Q: The target is the bacterial sulfur carrier protein ThiS: MKVRINGREEIIDEEMTILSLLNSKGINPSMVVVEYNYEIPDKEKWDSILINGGDNIEIIKFIGGG

The starting antibody Fv, numbered sequentially along each chain, is: VH: QVQLQESGPGLVKPSETLSLTCTVSGGSISNDLLFWGWIRQPPGKGLEWIGSINHEGSAEYNPSLKSRVTISVDTSKNQFSLKMNSMTAADTAVYYCARIKYELERIGGKLYLIAPPYWGQGTLVTVSS VL: QSALTQPPSVSGAPGQRVAISCTGSSATFAEGNFVHWYQQLPRTAPKLLIYGNNKRASGVPDRFSGSQSGTSASLVITGLQPEDEADYFCQSYDNDLEADVFGTGTKVTVL

Modelled complex:
Amino acid sequence: MKVRINGREEIIDEEMTILSLLNSKGINPSMVVVEYNYEIPDKEKWDSILINGGDNIEIIKFIGGG
Amino acid sequence: QVQLQESGPGLVKPSETLSLTCTVSGGSISNDLLFWGWIRQPPGKGLEWIGSINHEGSAEYNPSLKSRVTISVDTSKNQFSLKMNSMTAADTAVYYCARIKYELERIGGKLYLIAPPYWGQGTLVTVSS
Amino acid sequence: QSALTQPPSVSGAPGQRVAISCTGSSATFAEGNFVHWYQQLPRTAPKLLIYGNNKRASGVPDRFSGSQSGTSASLVITGLQPEDEADYFCQSYDNDLEADVFGTGTKVTVL
């Protein structure tokens, strides 16, 4: 399915959660904030939110003093 | 109010390992938007970032120091620590621990993370032969 | 050689305006890299004055202001007072060094 991640279209597998998406990219979940469809879900919900085609996802790293 | 207290030896011999601990009081170290950092300042000189760690143990290091620095966290004691190997006279400095609290800010429709540090009082470490 | 360059010193009489520049590169002023400013009194820890380029920290008087344009940032002190005599540092992240970097520091002297 096609989704937008950090402003770029990507094709990802079906039935992926926010957490499984991060793991597939080798991203440490403790080192990012995720904006999912213009909302910021609690980290506890990342493995229960299924990604749909056409979704918009921003993955924002904690880097430096900001 | 959150307070940060550095502890450790004020004198280290050349080639030995510096070990510093920062004790956090007035707030929990365990928070997903908090990072815990070390910064140093040689006498009369500028500031140098050493690294930071989150409560889950994920650390980032200044690449110029990474080969000899380890930062660790002990959530049960509400503490984080710095180990720096192979100390030389050039490592003589005031060492600060810091709380780095990330704030979310939307600017022009895009979300950013901004994290001003809150500093401890610092501890002088002298490397003397 | 420093990732963020500041003038070594600036001076002004009480009541005057002083400005401190912090000059870097496209790496230190990349999108999402924010400038912070610190005041350091003798033998004390740095104190946050300005964060996120232009936001005053709690308790900081409005005579302190920050701005950023291109690859440079500025701290302005209006109505200069004797207690403003201190060292001032800027901070940003450097995308090329992959590290937080601090400016070379500026000593403000009140005449």
């Amino acid at each position: 399915m096609k989704v937008r991640i950090n402003g770029r279209e990507e094709i990802i597998d079906e039935e992926m959660t926010i957490l499984s998406l991060l793991n597939s990219k080798g991203i440490n979940p403790s080192m990012v904030v995720v904006e999912y469809n213009y909302e910021i879900p609690d980290k506890e919900k990342w493995d229960s939110i299924l990604i749909n085609g056409g979704d918009n996802i921003e993955i924002i790293k904690f880097i430096g003093g900001g | 109010q959150v307070q940060l207290q550095e502890s450790g030896p004020g004198l280290v011999k050349p080639s030995e390992t510096l070990s510093l601990t920062c004790t956090v009081s007035g707030g929990s170290i365990s928070n997903d938007l908090l990072f815990w950092g070390w910064i140093r300042q040689p006498p009369g000189k500028g500031l140098e970032w050493i690294g930071s760690i989150n409560h889950e143990g994920s650390a980032e290091y200044n690449p110029s120091l990474k080969s000899r620095v380890t930062i660790s966290v002990d959530t049960s004691k509400n503490q984080f620590s710095l180990k720096m190997n192979s100390m030389t006279a050039a490592d003589t400095a005031v060492y600060y621990c810091a709380r780095i609290k990330y704030e979310l800010e939307r600017i022009g429709g895009k979300l950013y993370l901004i994290a001003p540090p809150y500093w401890g009082q610092g501890t002088l470490v002298t490397v003397s032969s | 050689q420093s990732a963020l360059t500041q003038p070594p010193s600036v001076s002004g009489a009480p009541g005057q305006r002083v400005a401190i520049s912090c000059t870097g590169s496209s790496a230190t002023f990349a999108e999402g890299n924010f400038v912070h400013w610190y005041q350091q009194l003798p033998r004390t820890a740095p104190k946050l004055l300005i964060y996120g380029n232009n936001k005053r920290a709690s308790g900081v008087p409005d005579r302190f202001s920050g701005s950023q344009s291109g690859t440079s940032a500025s701290l302005v002190i209006t109505g200069l007072q004797p207690e403003d005599e201190a060292d001032y540092f800027c901070q940003s992240y450097d995308n090329d060094l992959e590290a937080d970097v601090f400016g070379t520091g500026t000593k403000v002297t009140v005449l």

A: All structures and binding outcomes here are predictions from computer-built complexes, not measurements.

Q: The first round is heavy p.Tyr102Phe + p.Ala115Pro. What happens?

A: Heavy Tyr102 rests on target Phe62 and hydrogen-bonds to the target's Gly64 backbone, while heavy Ala115 grazes target Gly65 and Gly66. The pair comes out ahead in the prediction and enters the parent sequence. The phenylalanine contacts target Phe62 and Ile63, the proline meets target Gly64 and Gly65, and heavy Ile39, Trp49 and Ile100 gain contact with target Gly66. The target's glycine tail probably sits more snugly, though neither substitution can be credited alone.

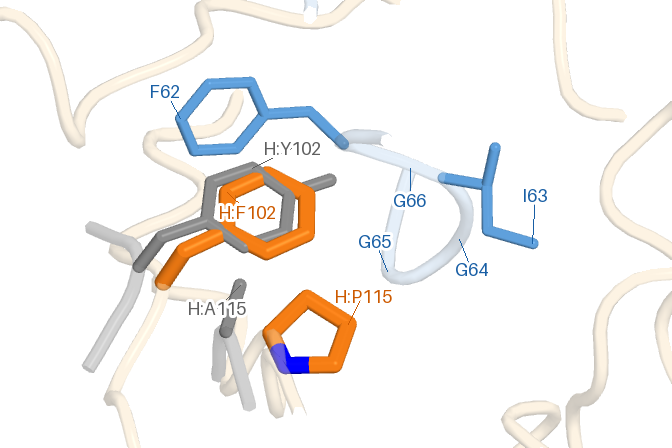
Heavy p.Tyr102Phe + p.Ala115Pro, with old side chains gray, new ones orange and target Phe62 through Gly66 blue. The close-ups each come from a single predicted structure, whose polar contacts are dashed; the discussion ignores those that don't recur across predictions.

Q: Heavy Glu60 lies against target Met31. What does p.Glu60Trp do?

A: It is predicted to be damaging, so the parent sequence stays. Tryptophan still touches that methionine, apparently adding bulk without finding another partner.

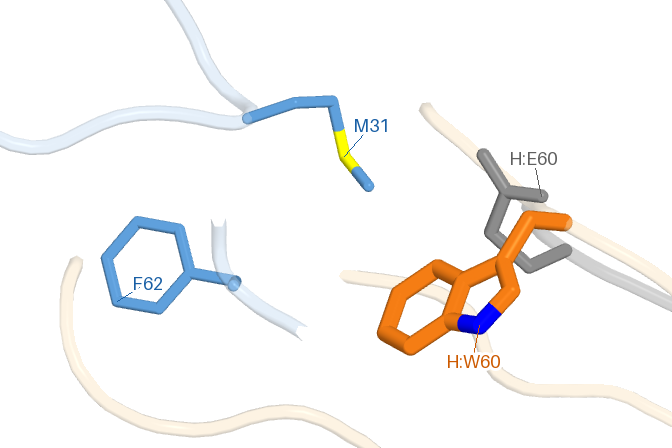
Heavy p.Glu60Trp beside target Met31 and Phe62.

Q: And heavy p.Glu60Ile, at the same contact?

A: This comes out behind in the prediction too. Isoleucine also reaches target Met31, so the contacts don't explain the loss. With hydrophobic residues of both sizes rejected, the position may prefer a polar or charged one.

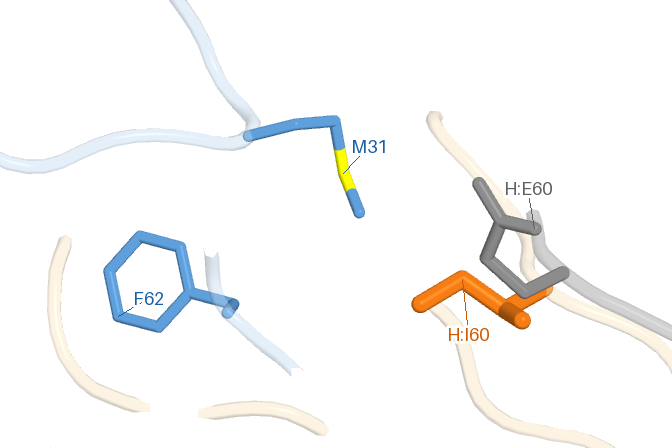
Heavy p.Glu60Ile beside target Met31 and Phe62.

Q: What about heavy p.Asn31Ser?

A: The asparagine has no lasting contact with the target. The prediction is essentially unchanged, and the substitution is not kept. Serine makes no stable contact either, which probably explains the indifference.

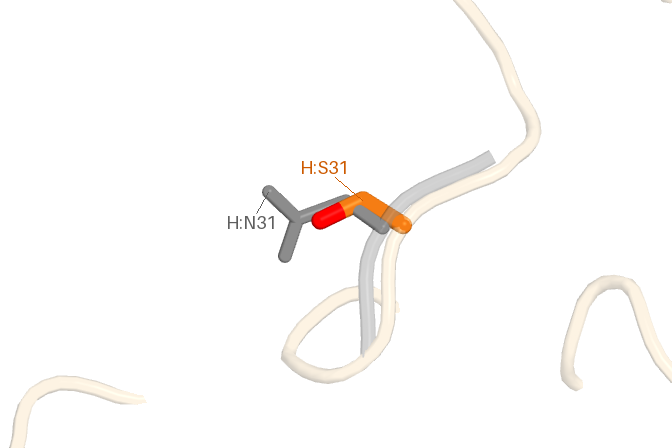
Heavy p.Asn31Ser, with no target residue near enough to draw.

Q: How does heavy p.Ser58Arg fare?

A: This CDR-H2 serine hydrogen-bonds to target Asn28 and Ser30 and touches target Met31. Replacing it is predicted to be damaging, so it stays. Arginine retains only the methionine contact, suggesting that a short hydroxyl side chain meets these polar partners more easily than a long one.

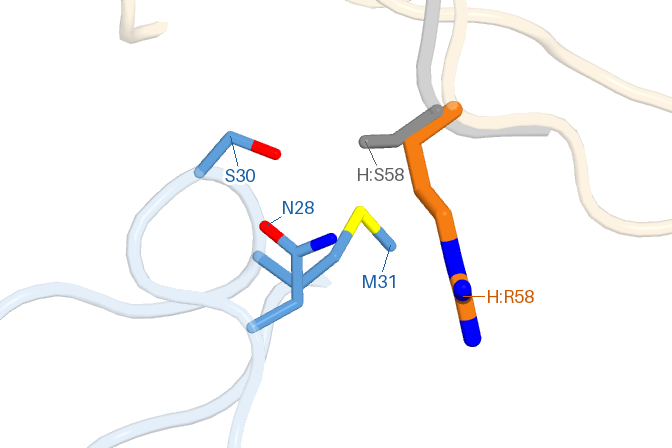
Heavy p.Ser58Arg with target Asn28, Ser30 and Met31.

Q: In CDR-H3, what comes of heavy p.Arg106Thr + p.Leu111Phe?

A: The arginine forms a salt bridge with target Glu35, and the leucine lies across target Glu35, Ile40 and Ile60. The pair falls behind in the prediction and is dropped. Threonine has no steady partner, and phenylalanine keeps target Glu35 and Ile40 but misses Ile60. Either loss could matter, and this round cannot separate them.

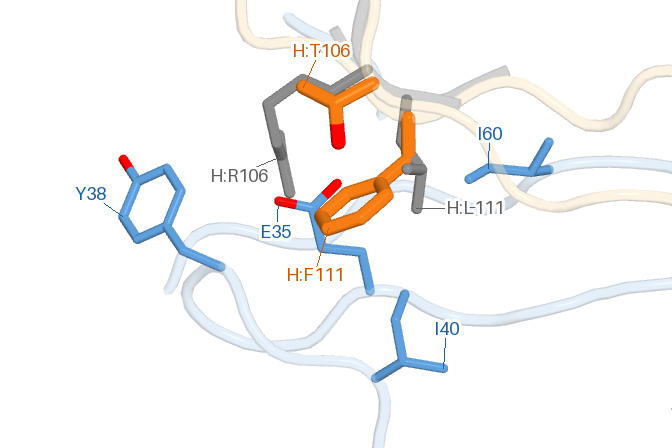
Heavy p.Arg106Thr + p.Leu111Phe with target Glu35, Tyr38, Ile40 and Ile60.

Q: Heavy Leu113 sits against target Val33, Ile60 and Phe62. What about p.Leu113Ala?

A: The parent sequence stays ahead in the prediction. Alanine reaches only target Phe62, and although heavy Leu104 picks up target Val33, a methyl group probably leaves this hydrophobic patch poorly covered.

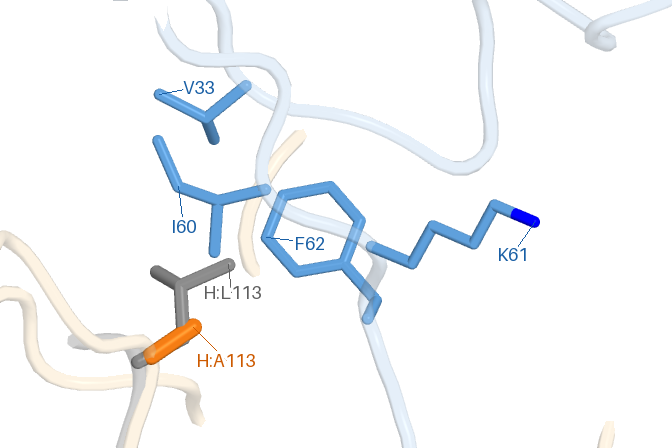
Heavy p.Leu113Ala with target Val33, Ile60, Lys61 and Phe62.

Q: What does heavy p.Pro116Ile do?

A: This CDR-H3 proline makes no consistent target contact. The substitution comes out far ahead in the prediction and joins the parent sequence. Isoleucine has no consistent contact either, so direct interactions don't explain the gain. Removing proline's backbone constraint may let the loop settle better around the target's tail.

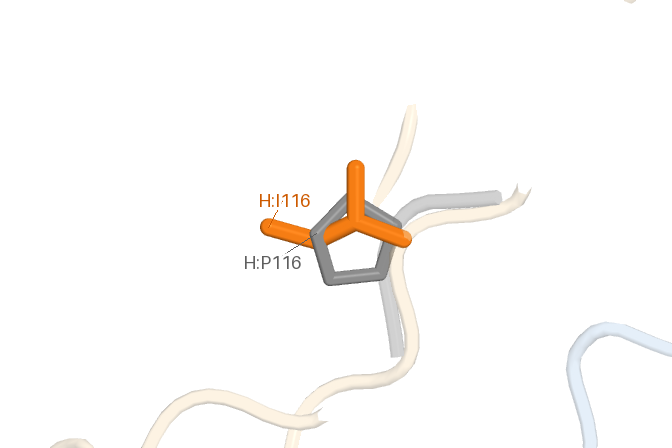
Heavy p.Pro116Ile, with no target residue close enough to show.

Q: Heavy Ile100 now touches target Gly65 and Gly66. How does p.Ile100Val compare?

A: It is predicted to be tolerated, with no clear gain, so isoleucine stays. The shorter valine touches only target Gly65, suggesting that this position's contact with the terminal glycine is dispensable.

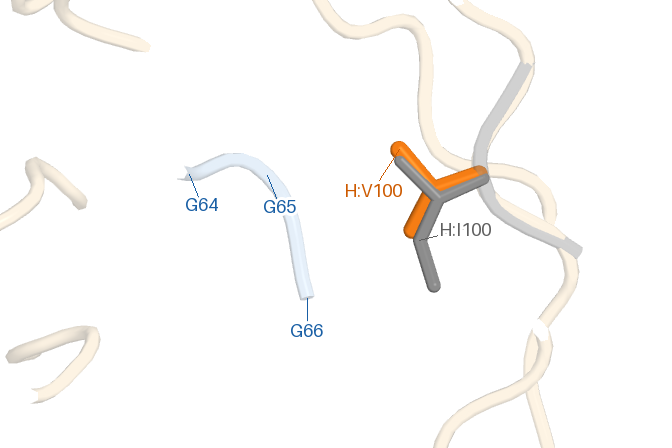
Heavy p.Ile100Val with target Gly64, Gly65 and Gly66.

Q: What happens with light p.Tyr93Glu + p.Asn95Trp?

A: In CDR-L3, the tyrosine lies against target Ile63 and Gly64, while the asparagine just brushes Ile63. The pair is predicted to be severely damaging and is discarded. Both new residues touch only target Ile63. Contacts along the tail also shift: heavy Ser52 and Phe102 gain target Gly65, while heavy Ile39, Phe102 and Pro115 lose target Gly66, Ile63 and Gly64, respectively. The new charge, the added bulk or both may unseat the tail.

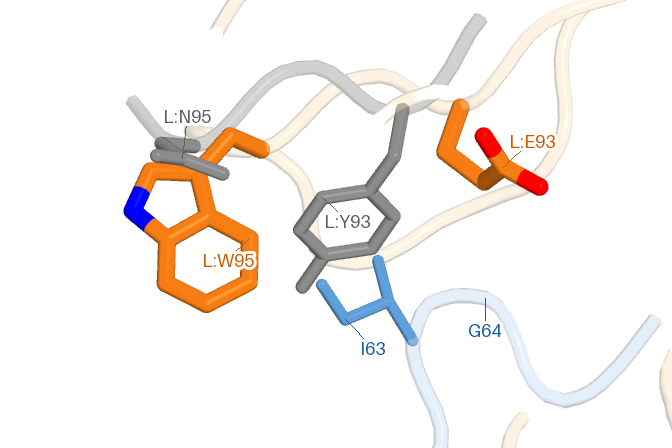
Light p.Tyr93Glu + p.Asn95Trp with target Ile63 and Gly64.

Q: Heavy Glu56 touches target Ser30 and forms a salt bridge with target Lys43. What follows from p.Glu56Pro?

A: It comes out level in the prediction and is not adopted. Proline loses the bridge and only skims the serine, so that charge pair seems to contribute little.

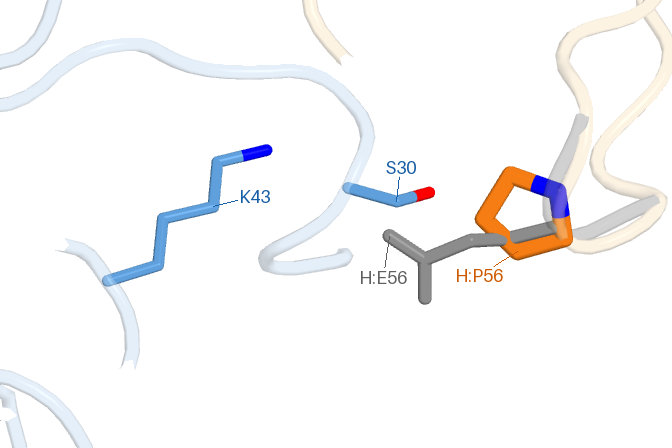
Heavy p.Glu56Pro with target Ser30 and Lys43.

Q: And heavy p.Glu56Tyr + p.Leu113Tyr?

A: The glutamate engages target Ser30 and Lys43, and the leucine covers target Val33, Ile60 and Phe62. This design lands far behind the parent sequence in the prediction. Heavy Tyr56 keeps only the serine contact, and heavy Tyr113 loses target Ile60. Since proline sheds the same salt bridge harmlessly, a bulky, hydroxyl-bearing ring on the hydrophobic patch is the likelier cause, though neither tyrosine is tested alone.

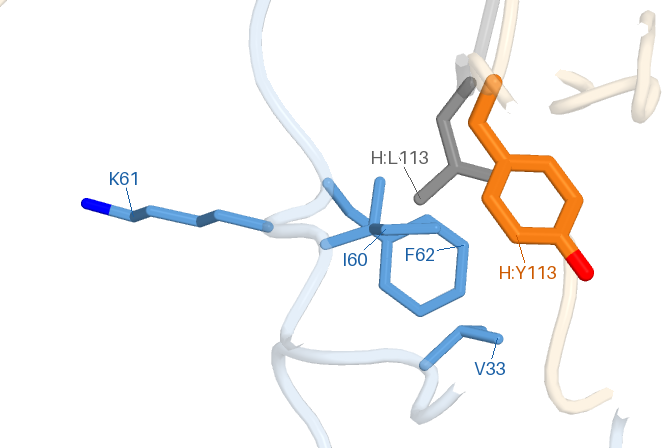
Heavy p.Leu113Tyr with target Val33, Ile60, Lys61 and Phe62.

Q: Heavy Pro115 rests against target Gly64 and Gly65. What about p.Pro115Tyr?

A: It is predicted to be highly damaging, and proline stays. The modelled placement is too uncertain to assign new contacts. Glycines allow a very close approach, so there may be no room for a tyrosine ring.

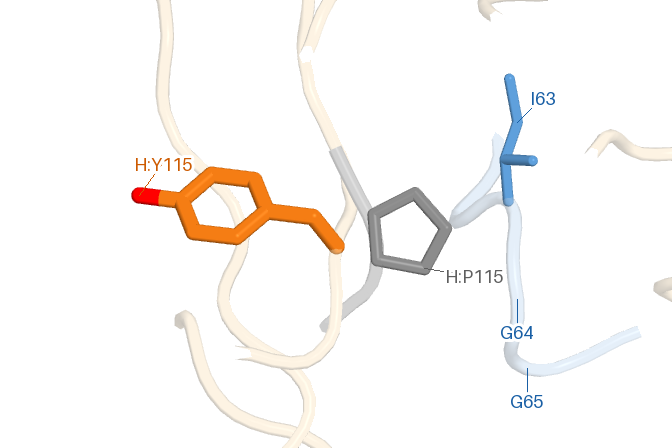
Heavy p.Pro115Tyr with target Ile63, Gly64 and Gly65.

Q: How does heavy p.Phe102Leu + light p.Gly32Met turn out?

A: The phenylalanine contacts target Phe62 and Ile63, and the glycine grazes the latter. The pair comes out far behind in the prediction and is set aside. Leucine keeps only target Phe62, and methionine just brushes target Ile60. Light His36 and Asp100 gain contacts with target Gly65, but heavy Leu33 and Trp49 lose target Phe62 and Gly66, respectively, and heavy Asn54 loses a hydrogen bond to target Ser30. The aromatic ring may help position the target, although the methionine could also be responsible.

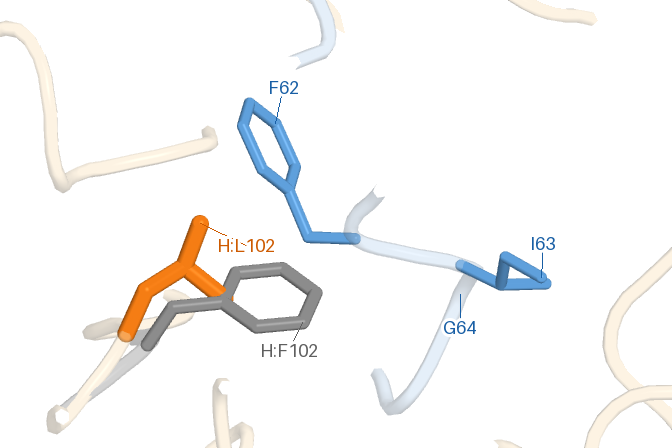
Heavy p.Phe102Leu with target Phe62, Ile63 and Gly64.

Q: What does heavy p.Leu111Phe do alone, where leucine touches target Glu35, Ile40 and Ile60?

A: It is predicted to be tolerated but is not carried forward. The ring misses target Ile60, and heavy Leu104 gains target Ile40. Heavy Arg106 trades its salt bridge for a hydrogen bond to the target's Tyr38 backbone, so the new contacts may compensate. This points to heavy p.Arg106Thr as the likely liability in the earlier pair.

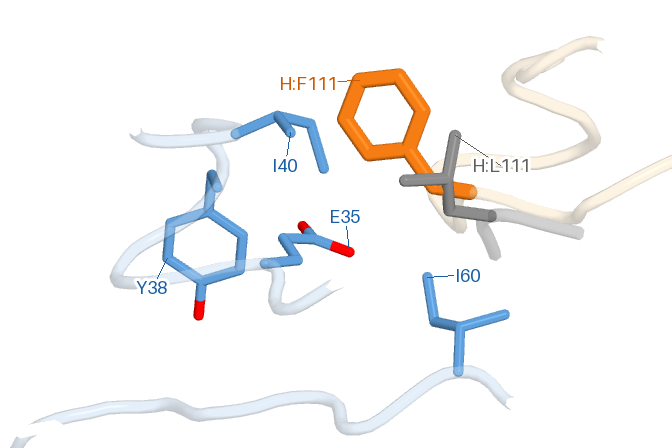
Heavy p.Leu111Phe with target Glu35, Tyr38, Ile40 and Ile60.

Q: And heavy p.Leu111Val + light p.Asn33Ile?

A: The leucine has those same partners, and the asparagine hardly reaches target Ile63. The prediction is about even, leaving the parent sequence in place. Valine holds target Ile40 and Ile60, and the new isoleucine settles against target Ile63. Heavy Leu104 again gains target Ile40, and heavy Arg106 the target's Tyr38 backbone. Heavy position 111 seems to accept hydrophobic residues of several sizes.

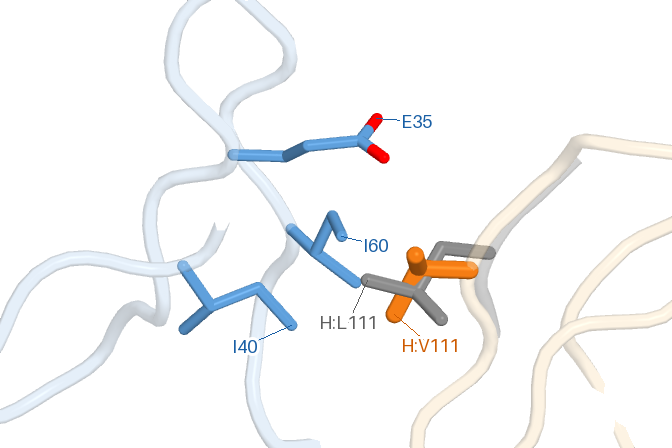
Heavy p.Leu111Val with target Glu35, Ile40 and Ile60.

Q: What comes of heavy p.Ser58Arg + light p.Tyr93Arg?

A: The serine hydrogen-bonds to target Asn28 and Ser30 and touches Met31, while the tyrosine covers target Ile63 and Gly64. Predicted to be damaging, the pair is dropped. Heavy Arg58 touches target Asn28 and Met31 without hydrogen bonds. Light Arg93 keeps the tyrosine's partners, but heavy Ile39 and light Gln91 lose contacts with the tail. The heavy substitution is unfavorable alone, so the light one's share is unclear.

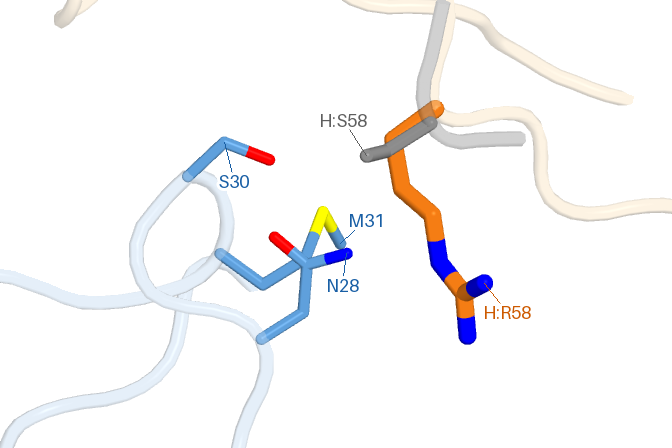
Heavy p.Ser58Arg with target Asn28, Ser30 and Met31.

Q: Heavy Arg106 pairs with target Glu35. What does p.Arg106Gly do?

A: It comes out far behind in the prediction and is rejected. No reliable arrangement emerges, so its contacts are unknown. Like threonine, glycine lacks arginine's reach and charge, and it may also loosen the loop.

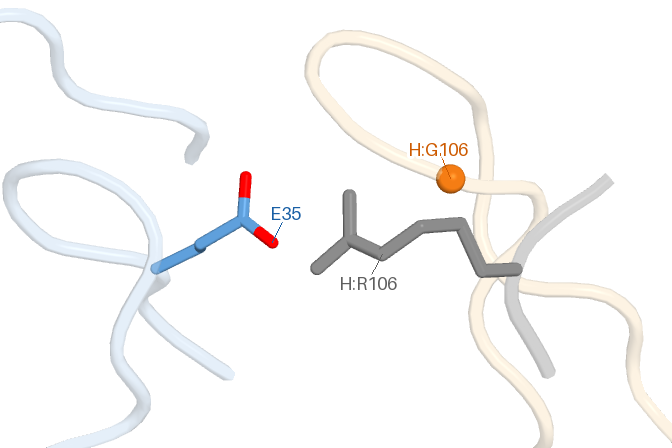
Heavy p.Arg106Gly with target Glu35.

Q: Which design is best overall?

A: The one carrying heavy p.Tyr102Phe + p.Ala115Pro + p.Pro116Ile comes out far ahead of the start in the prediction, with a confidently modelled interface.

Its sequence is: VH: QVQLQESGPGLVKPSETLSLTCTVSGGSISNDLLFWGWIRQPPGKGLEWIGSINHEGSAEYNPSLKSRVTISVDTSKNQFSLKMNSMTAADTAVYYCARIKFELERIGGKLYLIPIPYWGQGTLVTVSS VL: QSALTQPPSVSGAPGQRVAISCTGSSATFAEGNFVHWYQQLPRTAPKLLIYGNNKRASGVPDRFSGSQSGTSASLVITGLQPEDEADYFCQSYDNDLEADVFGTGTKVTVL

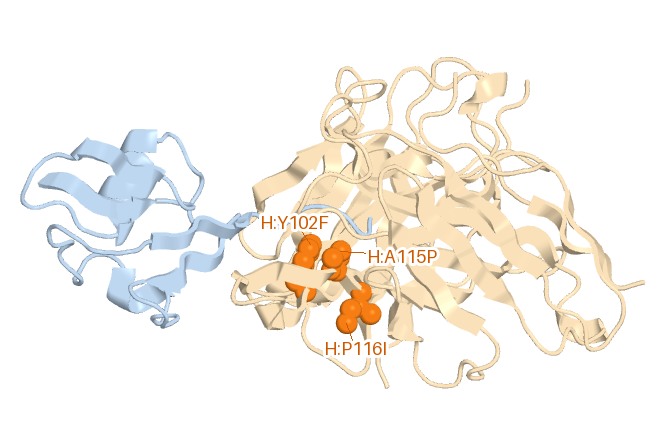
The whole final complex, with the target pale blue, the binder pale orange and side chains that differ from the start as orange spheres.

Q: What does this target want from a binder?

A: The predictions favor a close fit around the target's end, Phe62 through Gly66. Heavy Leu33, Phe35 and Phe102 give target Phe62 hydrophobic neighbors, compact heavy Pro115 and aromatic light Tyr93 line the tail, and light Gln91 and Asp100 hydrogen-bond to its backbone. Isoleucine is strongly preferred to proline at heavy 116, probably through loop shape.

Elsewhere they favor leucine at heavy 113 on the hydrophobic patch, a small hydrogen-bonding serine at heavy 58, and glutamate at heavy 60. Heavy 106 does best with arginine, which can reach target Glu35 or the Tyr38 backbone. Heavy 31, 56, 100 and 111 allow some variation.

The predictions argue against a large ring at heavy 115, alanine and probably tyrosine at heavy 113, short residues at heavy 106, arginine at heavy 58 and hydrophobic residues at heavy 60. Removing the rings at heavy 102 or light 93 also looks risky, though that evidence comes only from paired substitutions.